# Minibinder mutations at a glutamyl-tRNA reductase dimerisation domain

The target is a tetrapyrrole biosynthesis glutamyl-tRNA reductase dimerisation domain-containing protein from the Cyanobacteriota/Melainabacteria group.

Target sequence: MAEEFNPVEEGRRIAHEYLSKRGWAREWRRTLSRQLYPEVQREEFEAKQRQCDQMEEEAEEVFSRNVERWRHDPSPQAKEVLHAIVDVMGKRLDLGFFAKRIVDRLKRELGPM

Starting binder: MSEEEKKIVKELKEEISGLLAQIPVLIFKYKLPPEFEEKAYELFVRALFSEDIDELREVVEEAKGLLEAAEEEVKRILQ

In silico complex, binder last:
């Protein structure tokens, strides 16, 4: 049973999960907004748009919950998780509204070290 | 990584993005099998987090192959 916890890998996992899910939803949203199809039923188009919206919302929610879990943990390992998140996401300009605010707060709370 | 390597990585990621952007269009318009989206997502994720030029060139070729396969499937649907 491998149970050794690696905080850097956990922080990267959290960041990568967010970026992958949101990125893919945005690719689909971009496709849908540029590709109007007269032969495509409106219901199918709108259903896919809702799926994209939901995927982005879930990515924001999961990211927020993961960050809050580690922010309330006083251990040095929790700081390593949060630093890894900032390391992956901190210079990105394409974050969603809530994720951007969370990352900016982490930068202030963790400092440059 | 050198500034030239960073530029090559950026250009490869842009090429991959352009190739992969065509696949959702075909999937949605022609209702392609779900395997096409699954493969496209895998390539998207690999490109998103890679900074390895050799890996990114491989992703470019895989993306081209996937697009070709998608276009062949469209031909079968339209015949």
């Amino acid at each position: 049973m491998a149970e050794e916890f690696n905080p850097v890998e956990e922080g990267r996992r959290i960041a990568h999960e967010y970026l992958s899910k949101r990125g893919w939803a945005r690719e689909w949203r971009r496709t849908l907004s540029r590709q109007l199809y007269p032969e495509v039923q409106r219901e199918e188009f709108e259903a896919k748009q809702r799926q994209c919206d939901q995927m982005e919302e879930e990515a924001e929610e999961v990211f927020s919950r993961n960050v809050e879990r580690w922010r309330h943990d006083p251990s040095p390992q929790a700081k390593e998780v949060l630093h890894a998140i900032v390391d992956v996401m901190g210079k990105r300009l394409d974050l969603g509204f809530f994720a951007k605010r969370i990352v900016d707060r982490l930068k202030r709370e963790l400092g440059p070290m | 990584m050198s500034e030239e390597e960073k530029k090559i990585v950026k250009e490869l990621k842009e090429e991959i993005s352009g190739l992969l952007a065509q696949i959702p269009v075909l999937i949605f318009k022609y209702k392609l099998p779900p395997e096409f989206e699954e493969k496209a997502y895998e390539l998207f994720v690999r490109a998103l987090f890679s900074e390895d030029i050799d890996e990114l060139r491989e992703v470019v070729e895989e993306a081209k192959g996937l697009l070709e396969a998608a276009e062949e499937e469209v031909k079968r649907i339209l015949q």

All structures and binding effects here are computed, not measured.

## Helix 2 and its neighbours

Should the binder with E to H at position 37 and A to V at position 40 be considered a downgrade from the starting design?

Prediction: Yes, a large one. The binder's E37 hydrogen-bonds to target W24 and W28 and forms a salt bridge with target K48, while A40 rests against W24. The variant has no reliable pose, perhaps because histidine lacks the negative charge or valine crowds the tryptophan.

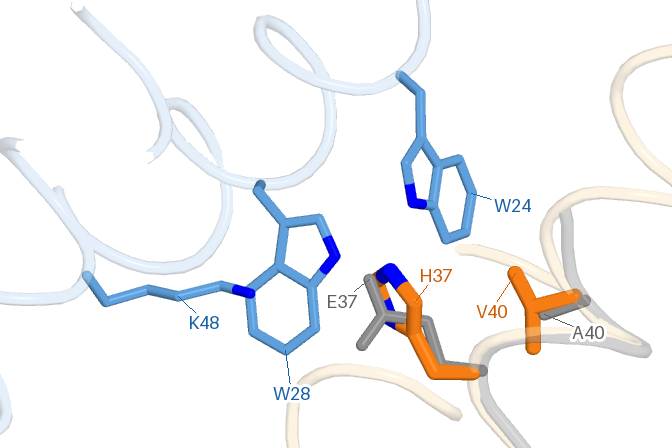
E to H at position 37 and A to V at position 40, overlaid on the earlier pose near W24, W28 and K48, with old side chains gray, new ones orange and target residues blue. The close-ups each come from a single predicted structure, whose polar contacts are dashed; the text goes by what most predictions agree on, which may be fewer bonds.

Is E to L at position 37, with Y to N at position 41, an upgrade or a downgrade?

Prediction: A steep downgrade. Leucine cannot make glutamate's hydrogen bonds, and asparagine offers less surface than the binder's Y41, which lies against target S20 and W24. Either could explain why no convincing complex emerges.

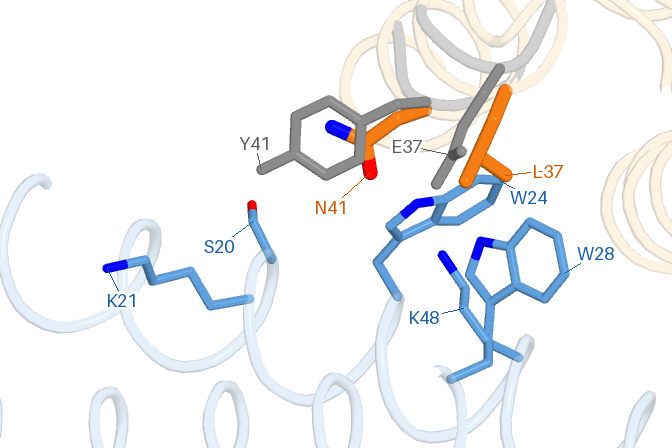
E to L at position 37 and Y to N at position 41, overlaid near target S20, W24 and W28.

Are K to R at position 29 and L to I at position 48 deleterious to binding?

Prediction: Yes, severely. The binder's K29 only grazes target E39, and L48 only brushes target L19, S20 and R92. Such faint contacts do not explain the uncertain pose that follows.

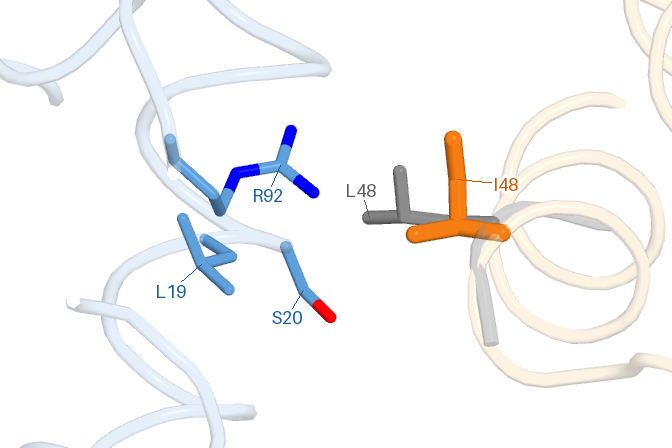
L to I at position 48, overlaid near target L19, S20 and R92.

Will the target be bound less tightly after E to D at position 37 and F to M at position 49?

Prediction: Yes, much less tightly, with no dependable pose. Aspartate keeps the charge but shortens its reach. Methionine removes the ring that the binder's F49 sets against target H16 and L19, possibly loosening that loop contact.

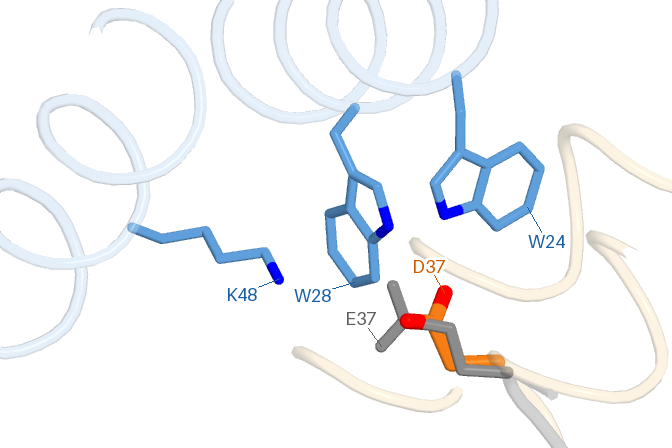
E to D at position 37, overlaid near target W24, W28 and K48.

Does binding survive V to T at position 25 and E to F at position 37 intact?

Prediction: No, it weakens sharply, and the binder's placement becomes unclear. Threonine adds polarity where V25 touches target Q35. Phenylalanine removes the acid that accepts hydrogen bonds from the target's tryptophans, a plausible cause.

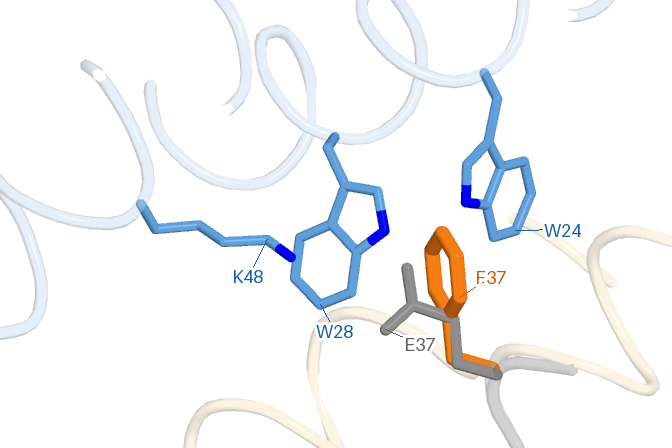
E to F at position 37, overlaid near target W24, W28 and K48.

With F to E at position 28 and L to M at position 48, would the binder lose grip?

Prediction: Yes, its grip would loosen greatly. The binder's F28 nestles among target W28, L32, V40, E44 and F45. No trustworthy pose remains, probably because a charge suits this largely greasy patch poorly, though the methionine may contribute.

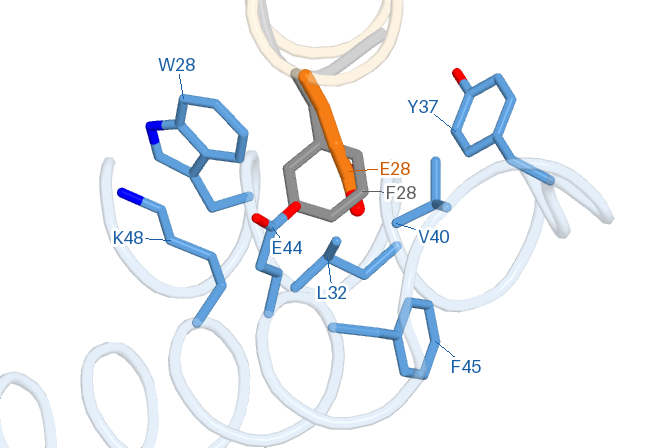
F to E at position 28, overlaid near target W28, L32, E44 and F45.

## Around the target's tryptophans

Is the variant with E to D at position 37 and F to Y at position 44 a step down from the best design so far?

Prediction: No, a large upgrade, and both mutations carry forward. The binder's D37 keeps the hydrogen bonds to target W24 and W28 but gives up the K48 salt bridge and the packing against W24. Y44 still covers target G23 and W24, trading E27 for S20, and its hydroxyl may suit that polar edge. Neither mutation is isolated, but aspartate's presence here casts suspicion on the methionine at 49 in the earlier aspartate variant.

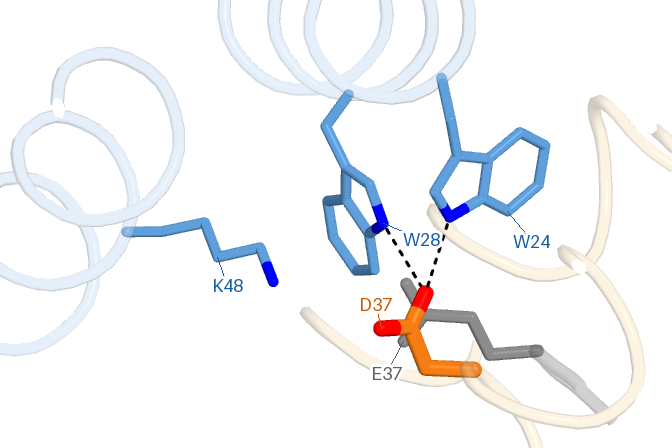
E to D at position 37 beside target W24, W28 and K48.

Do P to R at position 24 and E to K at position 71 make an upgrade or a downgrade?

Prediction: An upgrade, and both join the best design so far. The binder's R24 keeps proline's packing against target W24, W28 and T31, adding a salt bridge to E27 and a hydrogen bond to T31. Nearby, binder Y44 now reaches E27 too. Position 71 has no lasting target contact before or after, so arginine is the likelier contributor.

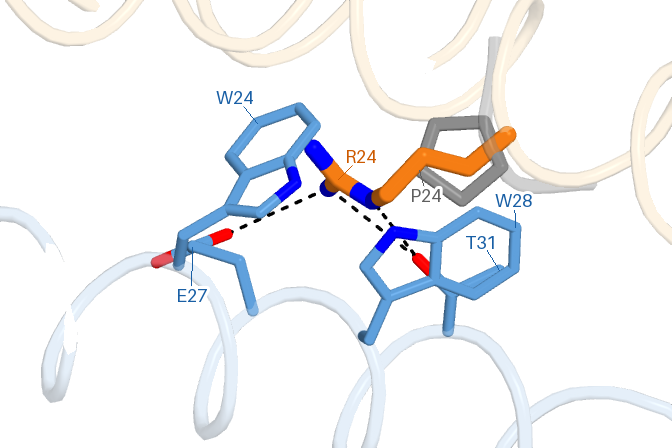
P to R at position 24 beside target W24, E27, W28 and T31.

Is it harmful to combine A to E at position 40 with Y to F at position 44?

Prediction: Yes, very harmful, leaving no credible pose. Glutamate brings bulk and charge where alanine meets target W24, while phenylalanine removes the hydroxyl from the ring lying along target S20, G23, W24 and E27. The starting design accommodates phenylalanine, so crowding at 40 is plausible but unproven.

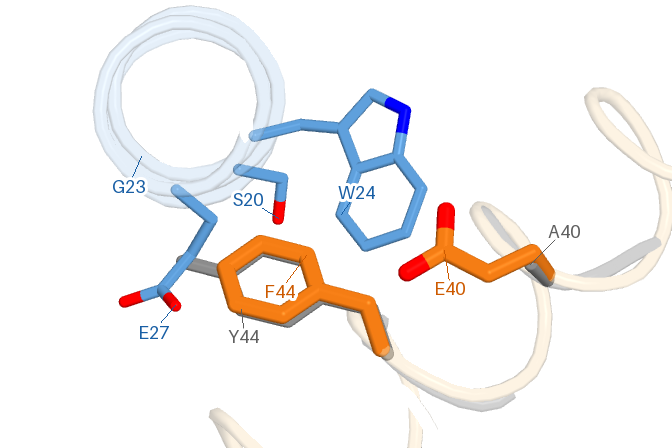
Y to F at position 44 and A to E at position 40, overlaid near target S20, W24 and E27.

Will binding be looser after F to Q at position 28 and F to D at position 49?

Prediction: Yes, far looser. The binder's F28 now touches target W28, L32, Y37, E44, F45 and K48, while F49 covers H16 and L19. Making both polar likely sacrifices hydrophobic packing, and the pose is left unresolved.

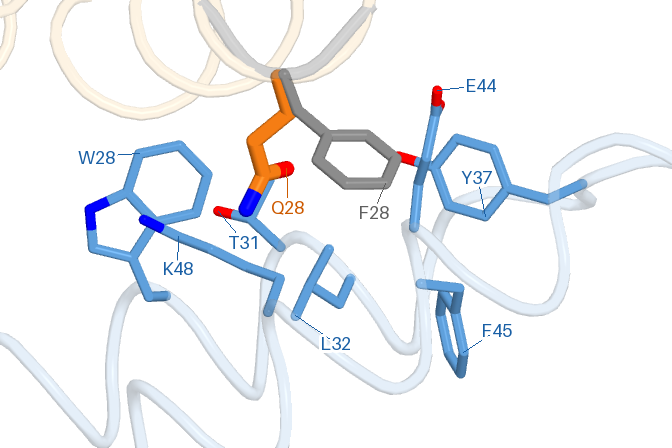
F to Q at position 28, overlaid near target W28, L32, Y37 and F45.

Does binding hold up under F to L at position 28 and D to E at position 37?

Prediction: Yes, it is about unchanged, so the best design so far stays. Leucine retains target W28 and L32 and picks up V40, but loses Y37, E44, F45 and K48. Glutamate keeps both tryptophan hydrogen bonds and restores the K48 salt bridge. Each mutation may be tolerated, or their effects may cancel.

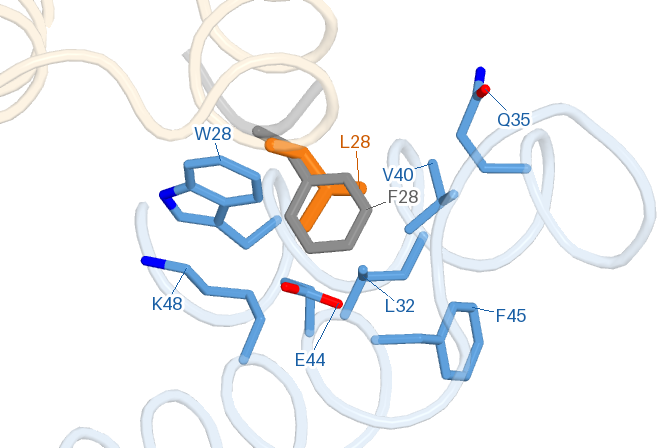
F to L at position 28 beside target W28, L32, V40 and F45.

## Along the target's helix from H16 to T31

Would Y to M at position 41 and V to T at position 45 cost the binder its grip?

Prediction: No, its grip stays about the same, and neither is kept. Methionine preserves tyrosine's contacts with target K21 and W24, exchanging S20 for M55. Threonine hydrogen-bonds to S20, which valine hardly reached, yet the pair brings no clear gain.

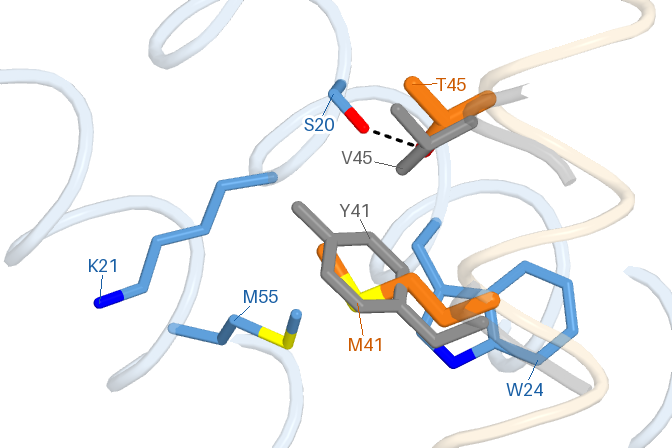
Y to M at position 41 and V to T at position 45 beside target S20, K21, W24 and M55.

Should A to G at position 40, with Y to F at position 41, count as a downgrade?

Prediction: No, essentially a lateral move, which is not carried forward. Glycine nearly loses alanine's contact with target W24, while phenylalanine meets S20, K21 and W24 just as tyrosine does. The hydroxyl at 41 appears dispensable.

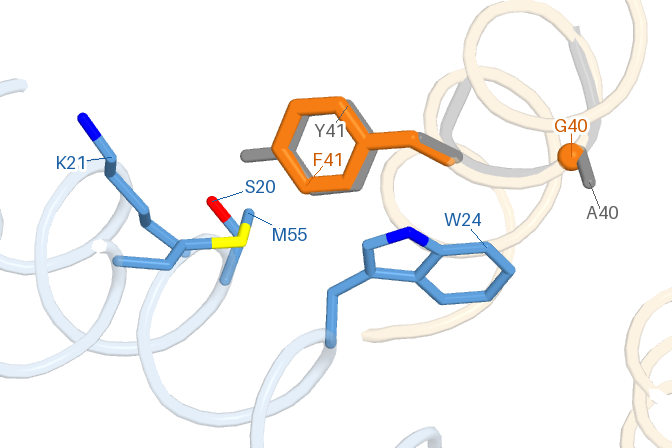
Y to F at position 41 and A to G at position 40 beside target S20, K21 and W24.

For binding, are Y to T at position 41 and F to Q at position 49 a step up or down?

Prediction: A big step down, with no settled pose. Threonine is probably too short to span target S20, K21 and W24 as tyrosine does, and glutamine is a polar substitute for the ring against H16 and L19.

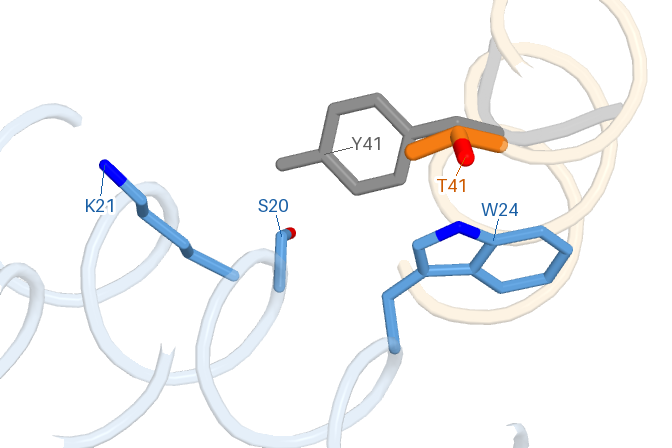
Y to T at position 41, overlaid near target S20, K21 and W24.

Are A to L at position 21 and F to S at position 49 detrimental?

Prediction: Yes, strongly, and the binder's position becomes doubtful. Its A21 only skims target T31, so leucine's effect is hard to judge. Little serine would likely leave target H16 and L19 uncovered.

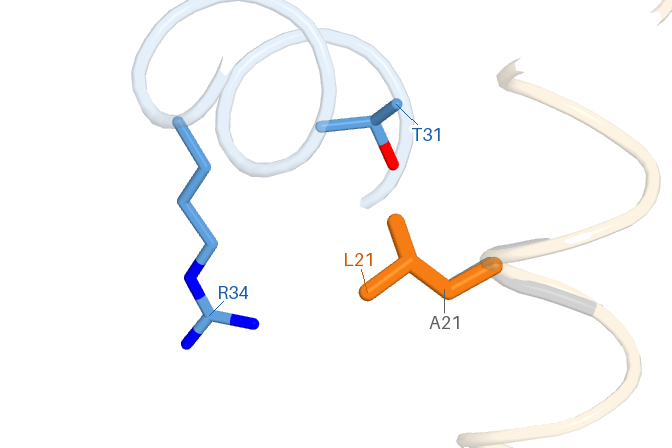
A to L at position 21, overlaid near target T31 and R34.

## Helix 1 and its neighbours

Will the target be held less tightly after R to H at position 24 and F to Y at position 49?

Prediction: Yes, far less tightly, without a reliable pose. Shorter, mostly neutral histidine is unlikely to reproduce arginine's salt bridge with target E27. Tyrosine keeps a ring for target H16 and L19, but its hydroxyl may fit poorly.

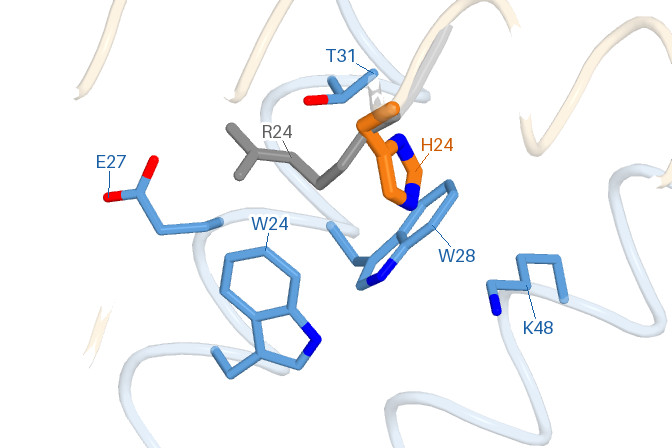
R to H at position 24, overlaid near target E27, W28 and T31.

Does binding come through R to K at position 24 and F to L at position 49 intact?

Prediction: No, it drops steeply, and the pose is uncertain. Lysine keeps the charge facing target E27 but lacks arginine's flat hydrogen-bonding tip, and leucine stays hydrophobic but loses the ring. Since even proline is accommodated at 24, position 49 is the stronger suspect.

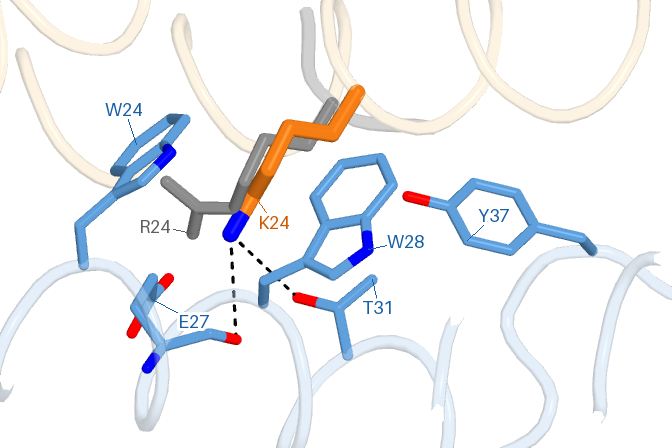
R to K at position 24 beside target E27, W28 and T31.

With R to D at position 24 and F to M at position 28, would the binder's hold slip?

Prediction: Yes, considerably, and no clear pose forms. Aspartate may repel target E27 where arginine attracted it. Flexible methionine may also fill the patch by target W28 and L32 less well than phenylalanine or leucine.

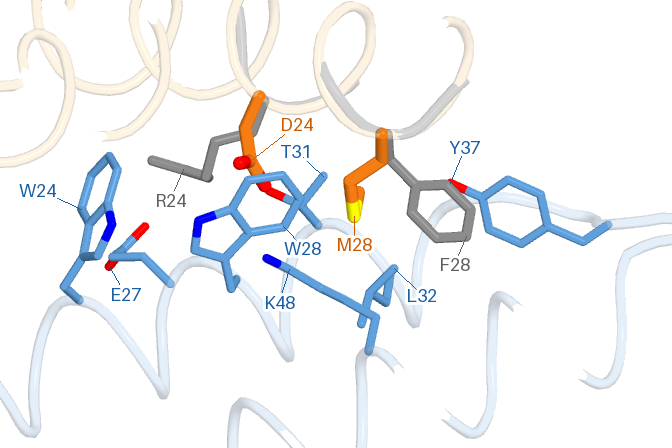
F to M at position 28 and R to D at position 24, overlaid near target E27, W28 and L32.

Is F to R at position 28, with A to V at position 40, a downgrade from the best design so far?

Prediction: Yes, a major one, lacking a believable pose. Arginine puts charge where phenylalanine packs against target W28, L32 and F45, and valine adds bulk beside W24. Either could be responsible.

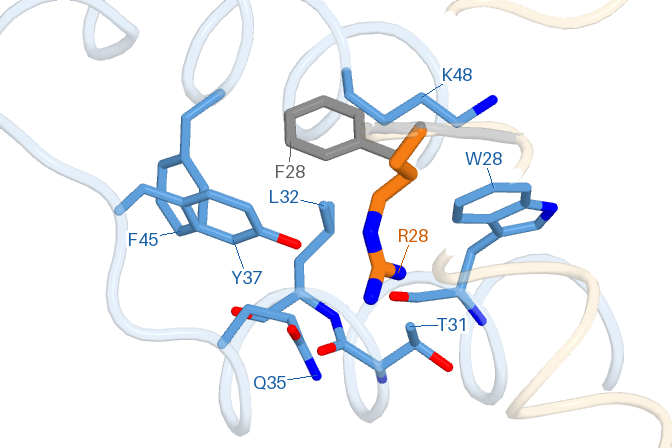
F to R at position 28, overlaid near target W28, L32 and F45.

## What this target wants

The overall best design carries P to R at position 24, E to D at position 37, F to Y at position 44 and E to K at position 71. It has a confidently modelled interface and is predicted to bind far better than the start.

Final binder: MSEEEKKIVKELKEEISGLLAQIRVLIFKYKLPPEFDEKAYELYVRALFSEDIDELREVVEEAKGLLEAAKEEVKRILQ

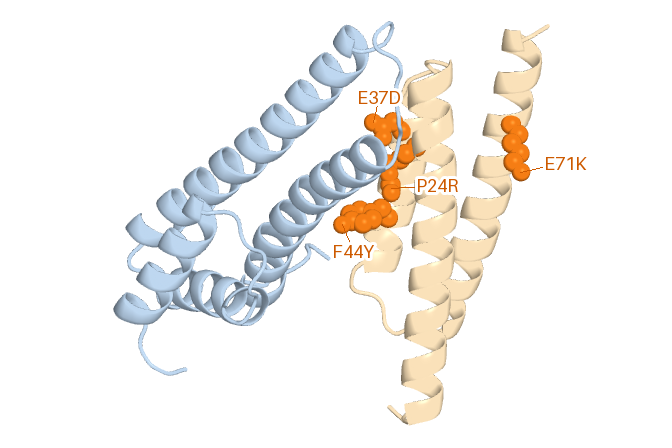
The whole complex, with the target pale blue, the binder pale orange and changed side chains as orange spheres.

The predictions favor a binder built around target W24 and W28, though mutations always come in pairs, so each preference is an inference. Binder position 37 suits an acid, D or E, that hydrogen-bonds to both tryptophans. Position 24 favors arginine reaching target E27 and T31, and position 44 favors tyrosine across target S20 to E27. The binder's V25, I27 and K31 support these by touching target Q35, W28 and E44, respectively.

Hydrophobic packing appears to supply the rest: F or L at binder position 28, Y, F or M at 41, and F at 49, where every replacement accompanies a large predicted loss. The predictions argue against polar or charged side chains at 28, short polar ones at 41, losing the acid at 37, and anything bulkier than alanine at 40.